# Shaping a Minibinder for a Bacterial NIL Domain

The target is a bacterial NIL domain-containing protein.

Target sequence: MKSSLSSEVYIVAEQVVRLVYPPALSNVPVINRLIRNYNDLSVNIIRADTSSTQAWLECQLVGSPGLIEGAIDWLRGQGIEVQTLGA

Starting binder sequence: MVEDAKKLLKLVKEAAEEFPPSHAKTALEAGVKLLKKAMNAPDFDPKNPSEENSKKLAFAFQVAGNIVYNTAKNFPDHELIKRAKAIVDAN

Predicted complex (target, then binder):
């Protein structure tokens, strides 16, 4: 099978996202499951904070575009709001 | 919850001191700051903690747990991180 040189360069993407937790999900271990289930995904925590009305986490997701999209879809399926940053 | 969060804070803080400047150290320190903020919130009512304060602590615990899991993935032999992971797993 002939693969392109761009495939050999590890088609690696970066996506900074903000994960906004609704109040009802503050005790759901969603991020821990993400990391366990997506072993090839690198997650670099940039910042996190809580306020009186909102909890959020900003991180950089690094991996193949399909892996990043799958992770975002999975997070949204758990009820997490995912805001893509840098668009 | 408060007791496990205190244990986690201690372990993550001590682990962070063992890492050189790195993404891992930065993440661990972010977990320390968030846990401290949740447990020392100025609007926290220790007599009768509000639902919102309880959710802030739960969120801080989740974020620190995420950091611990990611660190354990990259440094599986680090003793303090392994102990921190055990606390996370118990919750």
């Amino acid at each position: 099978m002939k693969s392109s040189l761009s495939s050999e360069v590890y088609i690696v993407a970066e996506q900074v996202v903000r994960l906004v937790y609704p109040p009802a999900l503050s005790n759901v271990p969603v991020i821990n499951r993400l990391i366990r289930n997506y072993n090839d995904l690198s997650v670099n925590i940039i910042r996190a904070d809580t306020s009186s009305t909102q909890a959020w986490l900003e991180c950089q997701l690094v991996g193949s575009p399909g892996l990043i999209e799958g992770a975002i879809d999975w997070l949204r399926g758990q009820g997490i709001e995912v805001q893509t940053l840098g668009a | 919850m408060v007791e496990d969060a205190k244990k986690l804070l201690k372990l993550v803080k001590e682990a962070a001191e063992e890492f050189p400047p790195s993404h891992a150290k930065t993440a661990l320190e972010a977990g320390v700051k968030l846990l401290k903020k949740a447990m020392n919130a100025p609007d926290f009512d220790p007599k009768n903690p509000s639902e919102e304060n309880s959710k802030k602590l739960a969120f801080a615990f989740q974020v620190a747990g995420n950091i611990v899991y990611n660190t354990a993935k990259n440094f599986p032999d680090h003793e303090l991180i392994k102990r921190a992971k055990a606390i996370v797993d118990a919750n």

All structures and binding outcomes here are computed predictions, not laboratory measurements.

## Facing the target's strand at Asn44 and Ile45

His23, on the binder's second helix, only grazes the target's Asn44. How does His23 to Phe look for binding? Poor: predicted binding deteriorates, and the starting design remains the baseline. The mutant cannot be placed reliably on the target, so its contacts offer no explanation. One possibility is that a wholly nonpolar ring is ill suited to this polar spot.

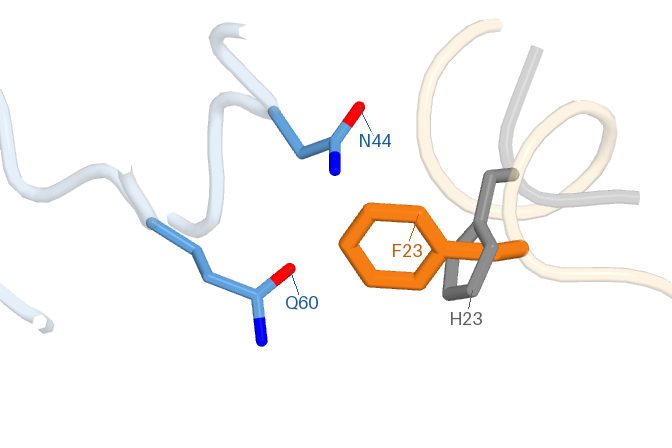
His23 to Phe, with the old side chain in gray, the new one in orange, and the target's Asn44 and Gln60 in blue. The close-ups each come from a single predicted structure, whose polar contacts are dashed; the discussion ignores those that don't recur across predictions.

Ile67, on the binder's third helix, rests against the target's Ile45. Should Ile67 to Ala be avoided? No, it boosts predicted binding, and this mutant becomes the baseline. Alanine scarcely reaches Ile45, so the gain probably comes from relief of crowding. Even a hydrophobic pairing can be costly if it holds a helix away from its partner.

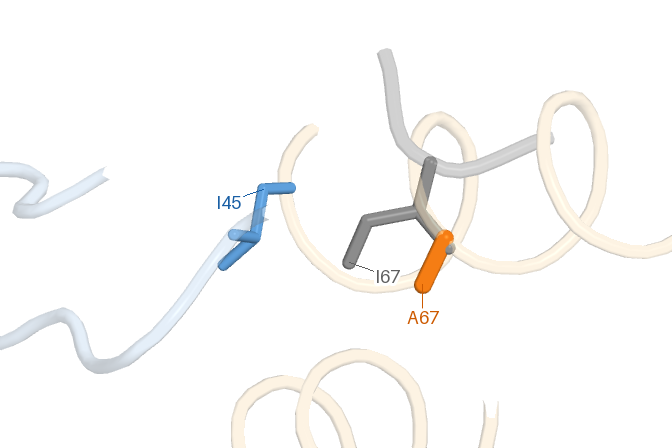
Ile67 to Ala, beside the target's Ile45.

The binder's Gln62 lies against Asn27 and Val28 in a target loop and hydrogen-bonds to the backbone of Asn27. Is it fair to say that Gln62 to His outperforms the baseline? No, predicted performance is on par, and glutamine stays. Histidine loses the hydrogen bond but touches the target's Asn27 and Pro29, apparently an even trade.

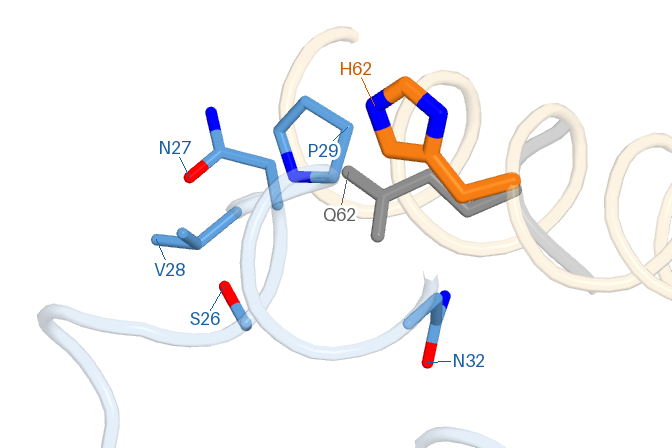
Gln62 to His, with the target's Ser26, Asn27, Val28, Pro29 and Asn32.

Thr71, on the binder's third helix, has no lasting contact with the target. Could Thr71 to Ile weaken the interaction? That is unlikely: binding is expected to stay similar, and the mutation is not kept. Isoleucine does not engage the target either, which may be why it matters little. Contacts appear elsewhere, including binder Phe59 with target Leu57, without a clear benefit.

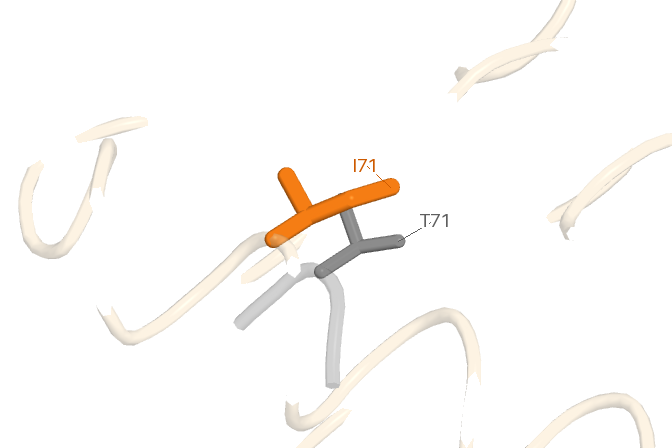
Thr71 to Ile, with no target residue near enough to show.

In this baseline, the binder's His23 leans on the target's Asn44. Would His23 to Lys make a stronger or a weaker binder? Neither: the prediction is comparable to before, and the baseline stands. Lysine hydrogen-bonds to the target's Gln60 instead. Such a bond may bring little net gain, since both partners could otherwise bond to water.

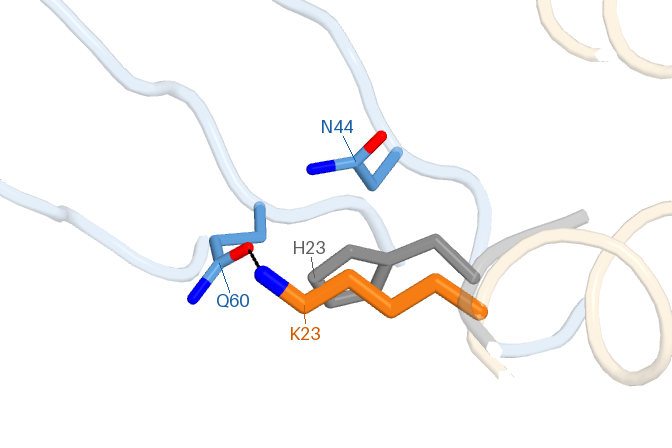
His23 to Lys, near the target's Asn44 and Gln60.

## The target helix around Ile35 and its flanking loops

The binder's Tyr69 contacts the target's Arg36 in the starting design but has no steady partner in the baseline. How does the Tyr69 to Leu mutant bind by comparison? It is predicted to bind more tightly and becomes the baseline. Leucine settles against Asn32, Ile35 and Arg36 on the target helix, which seems to accommodate it better than a long aromatic side chain. Elsewhere, binder Gln62 gains a hydrogen bond to target Tyr21, and binder Phe59 reaches target Leu57.

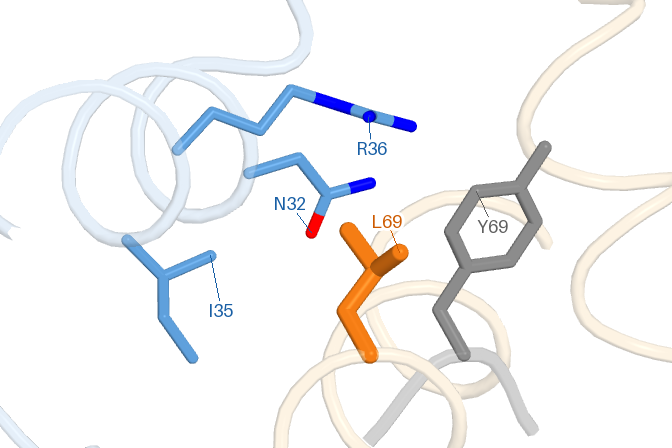
Tyr69 to Leu, with the target's Asn32, Ile35 and Arg36.

The binder's Lys73 lies along the target's Ile35 and hydrogen-bonds to the backbone at Asn39 and Leu41, in the loop after that helix. What is the outlook for Lys73 to Met? Unfavorable: computed binding declines, so lysine stays. Methionine holds no steady contact. It has a similar reach but cannot donate hydrogen bonds, which is probably what the loop's backbone carbonyls require.

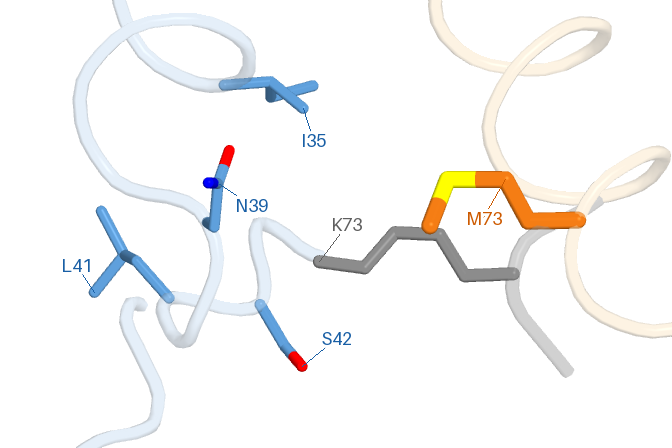
Lys73 to Met, with the target's Ile35, Asn39, Leu41 and Ser42.

The binder's Gln62 now nestles among the target's Tyr21, Pro29 and Ile31, hydrogen-bonding to Tyr21 and the backbone of Val28, Val30 and Ile31. Is Gln62 to Ala a mutation to avoid? Yes, predicted binding drops sharply, and it is discarded. Alanine merely brushes the target's Pro29 and Asn32, and other binder residues lose contacts too. Glutamine's amide can both donate and accept hydrogen bonds, and in this baseline it appears to anchor the third helix.

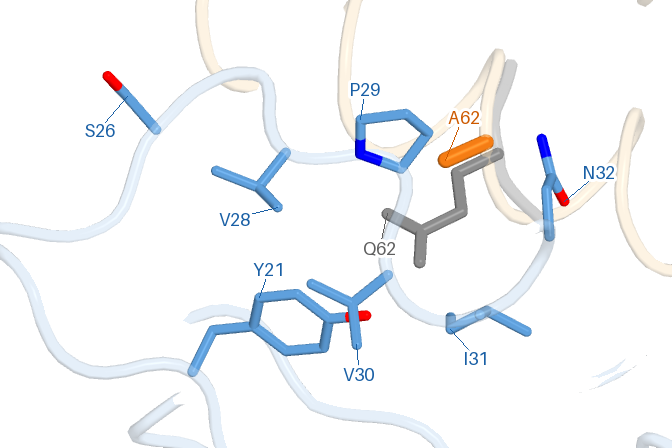
Gln62 to Ala, with target residues including Tyr21 and Val28 through Asn32.

The binder's Leu69 sits against the target's Asn32, Ile35 and Arg36. Would it be accurate to say that Leu69 to Val beats the baseline? No, it is predicted to underperform, and leucine is retained. Valine keeps none of those contacts. It is shorter and branches next to the backbone, so it probably cannot span the gap. Together with tyrosine, it suggests that this site selects for shape as well as hydrophobicity.

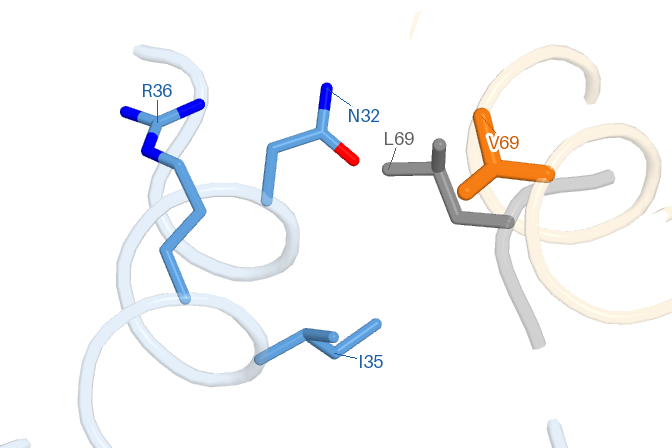
Leu69 to Val, with the target's Asn32, Ile35 and Arg36.

The binder's Gly65 makes only glancing contact with the target's Asn32. Could Gly65 to Ala weaken the interaction? Yes, it is expected to, and glycine stays. Alanine touches Asn32 just as lightly, while binder Leu69 and Asn70 lose their hold on target Ile35. Alanine usually stabilizes a helix, but here its methyl group may nudge the two proteins apart.

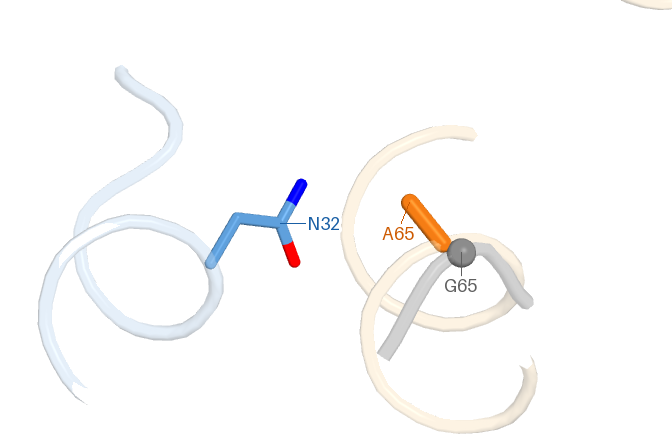
Gly65 to Ala, beside the target's Asn32.

Recall that the binder's Lys73 touches target Ile35 and bonds to the backbone of Asn39 and Leu41. With Lys73 to Arg, would you call the result stronger or weaker? Neither: modelled binding is comparable, and the baseline keeps lysine. Arginine preserves those interactions and also rests on Asn39. Set beside methionine, it suggests that a long, positively charged hydrogen-bond donor is what counts.

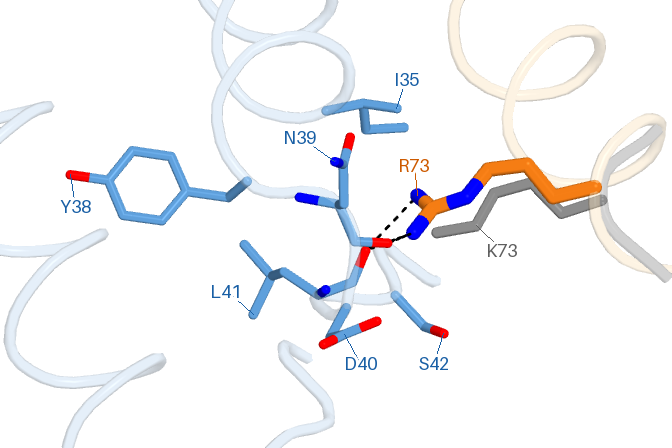
Lys73 to Arg, with the target's Ile35 and Tyr38 through Ser42.

## The target loop from Asn27 to Pro29

Ala58, on the binder's third helix, abuts the target's Asn27. How does the Ala58 to Thr mutant compare with the baseline? It is predicted to bind more weakly and is set aside. Threonine still meets Asn27, but binder Gln62 parts from target Tyr21, and binder Phe59 from target Leu57. The added bulk may shift the helix enough to disturb its neighbors.

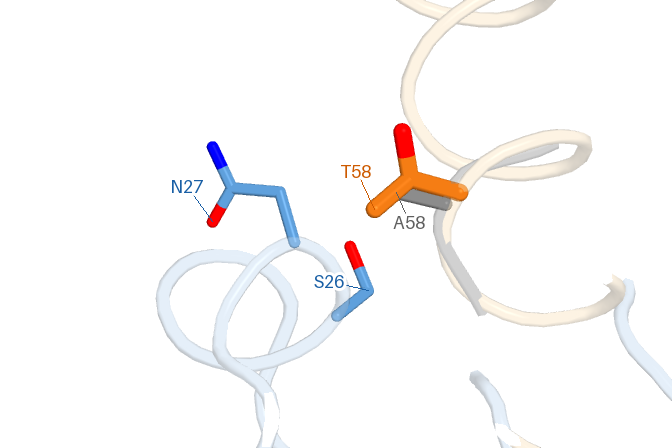
Ala58 to Thr, near the target's Ser26 and Asn27.

At the same contact with the target's Asn27, how does Ala58 to His look? Poor: computed binding worsens, and alanine remains. Histidine keeps that contact, but binder Phe59 again loses target Leu57. The replacements differ in shape yet both are larger than alanine, so limited room is a plausible shared cause.

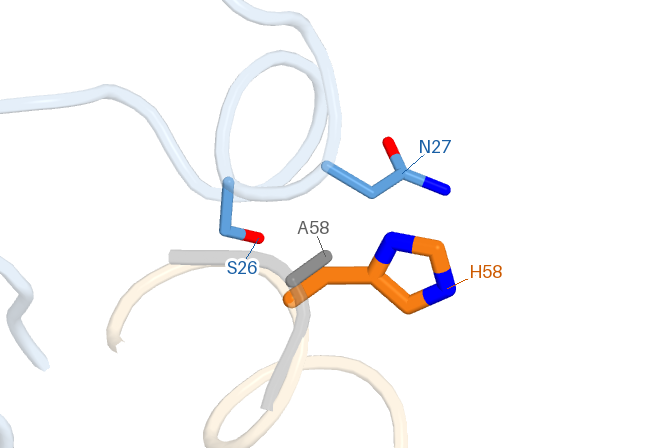
Ala58 to His, near the target's Ser26 and Asn27.

The binder's Gln62 still hydrogen-bonds to the target's Tyr21 and nearby backbone. Should you steer clear of Gln62 to Phe? Yes, predicted binding falls, so glutamine is kept. The ring lies on the target's Val28 and Pro29 but makes none of those bonds. This packing may explain why the loss is smaller than with alanine. Histidine's neutral result comes from an earlier baseline, where glutamine lacks this network.

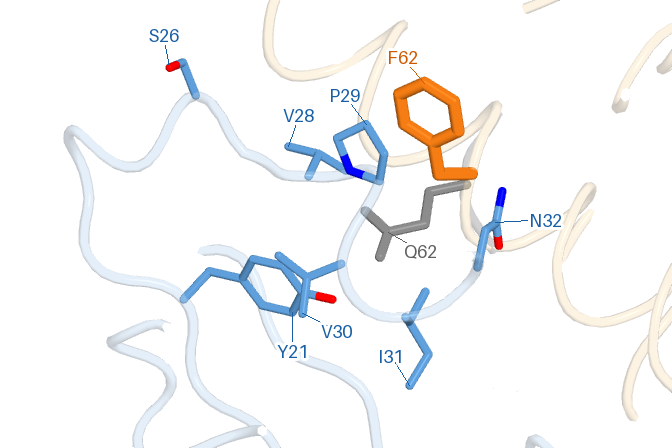
Gln62 to Phe, with target residues including Tyr21, Val28, Pro29 and Ile31.

## Across the target from Ile31 to Gln60

The binder's His23 touches target Asn44, while its Asn66 presses on target Ile31 and Ile45 and bonds through its own backbone to Asn32. Does combining His23 to Lys with Asn66 to Gly outperform the baseline? It does, by a wide predicted margin, and both mutations are carried forward. Lys23 touches Asn44 and hydrogen-bonds to target Gln60. Gly66 retains the backbone bond, and binder Lys73 gains bonds to the target backbone at Ile35 and Tyr38. Removing a side chain may let the helix sit closer, though this mutant alone cannot divide the credit.

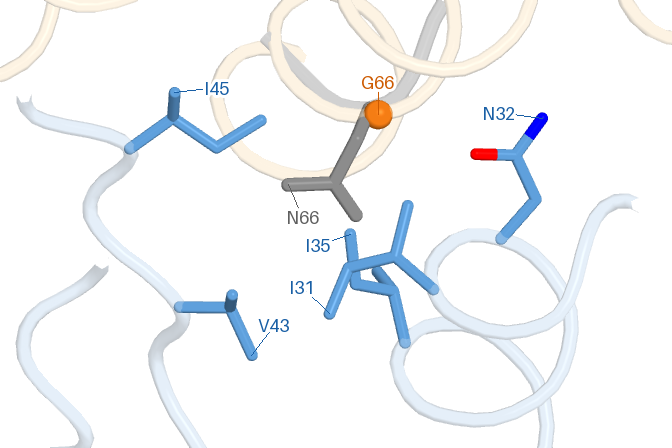
Asn66 to Gly, with the target's Ile31, Asn32, Ile35, Val43 and Ile45.

With the binder's Lys23 now contacting target Asn44 and Gln60, could Lys23 to His weaken the interaction? Probably not: predicted binding stays similar, and the baseline is unchanged. Histidine touches Asn44 without the bond to Gln60. Because this mutant retains Gly66, it points to Asn66 to Gly as the source of the large gain.

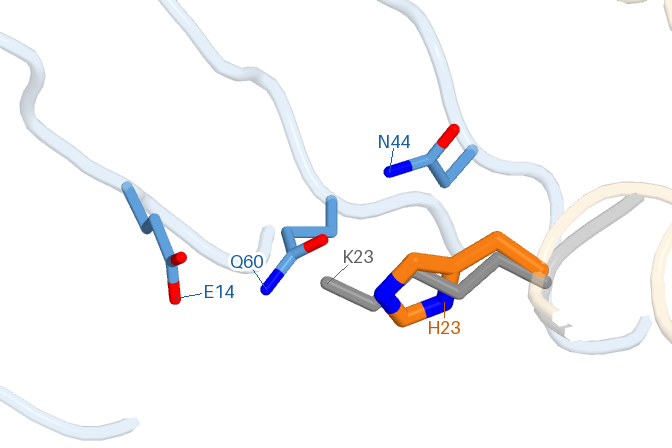
Lys23 to His, with the target's Glu14, Asn44 and Gln60.

Starting from those same lysine contacts, would Lys23 to Gln give a stronger or a weaker binder? Neither: computed binding is much as before, and lysine stays. Glutamine hydrogen-bonds to both Asn44 and Gln60 of the target, again suggesting that extra bonds here add little.

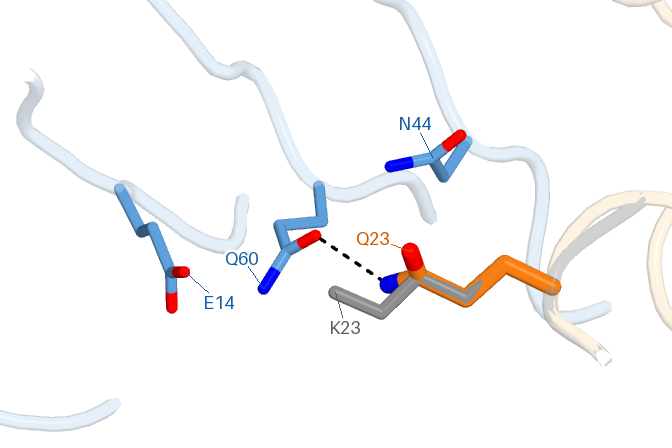
Lys23 to Gln, with the target's Glu14, Asn44 and Gln60.

## The interface as a whole

The best design in the series carries His23 to Lys, Asn66 to Gly, Ile67 to Ala and Tyr69 to Leu, and is predicted to bind far better than the starting design.

Its sequence: MVEDAKKLLKLVKEAAEEFPPSKAKTALEAGVKLLKKAMNAPDFDPKNPSEENSKKLAFAFQVAGGAVLNTAKNFPDHELIKRAKAIVDAN

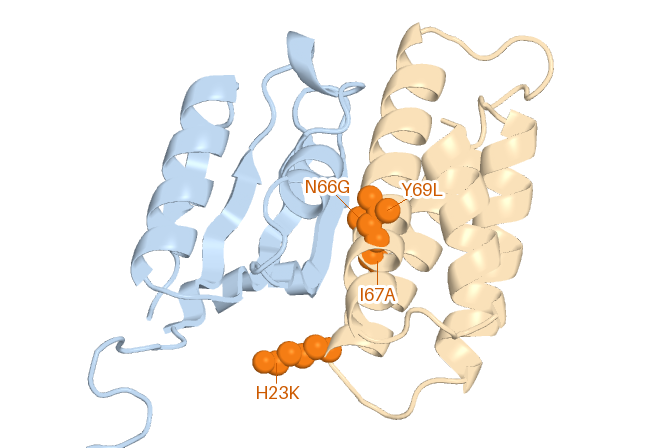
The final complex, with the target in pale blue, the binder in pale orange, and side chains that differ from the start as orange spheres.

The predictions favor a binder whose third helix carries the interface, with long polar side chains reaching the target's backbone. Glutamine suits binder position 62, where it also bonds to target Tyr21, and lysine or arginine suits position 73. Nonpolar replacements are best avoided at both. Between them, position 69 favors leucine over tyrosine or valine against the target helix.

The predictions also favor small residues along the same binder face: alanine at 58 and 67, and glycine at 65 and 66. Every larger residue compared at these positions fares worse. Binder position 23 accepts histidine, lysine or glutamine but disfavors phenylalanine, while position 71 takes threonine or isoleucine equally well.

In the modelled complex, binder Phe59 also sits among the target's Tyr21, Trp56 and Leu57, binder Asn70 hydrogen-bonds to target Val43 and Asn44, and binder Lys37 and Asp89 form salt bridges with target Asp49 and Arg36, respectively. No mutant tests these, so their importance is uncertain. The best-supported preference is for polar anchors at binder positions 62 and 73, a well-fitted leucine at 69, and little bulk around them.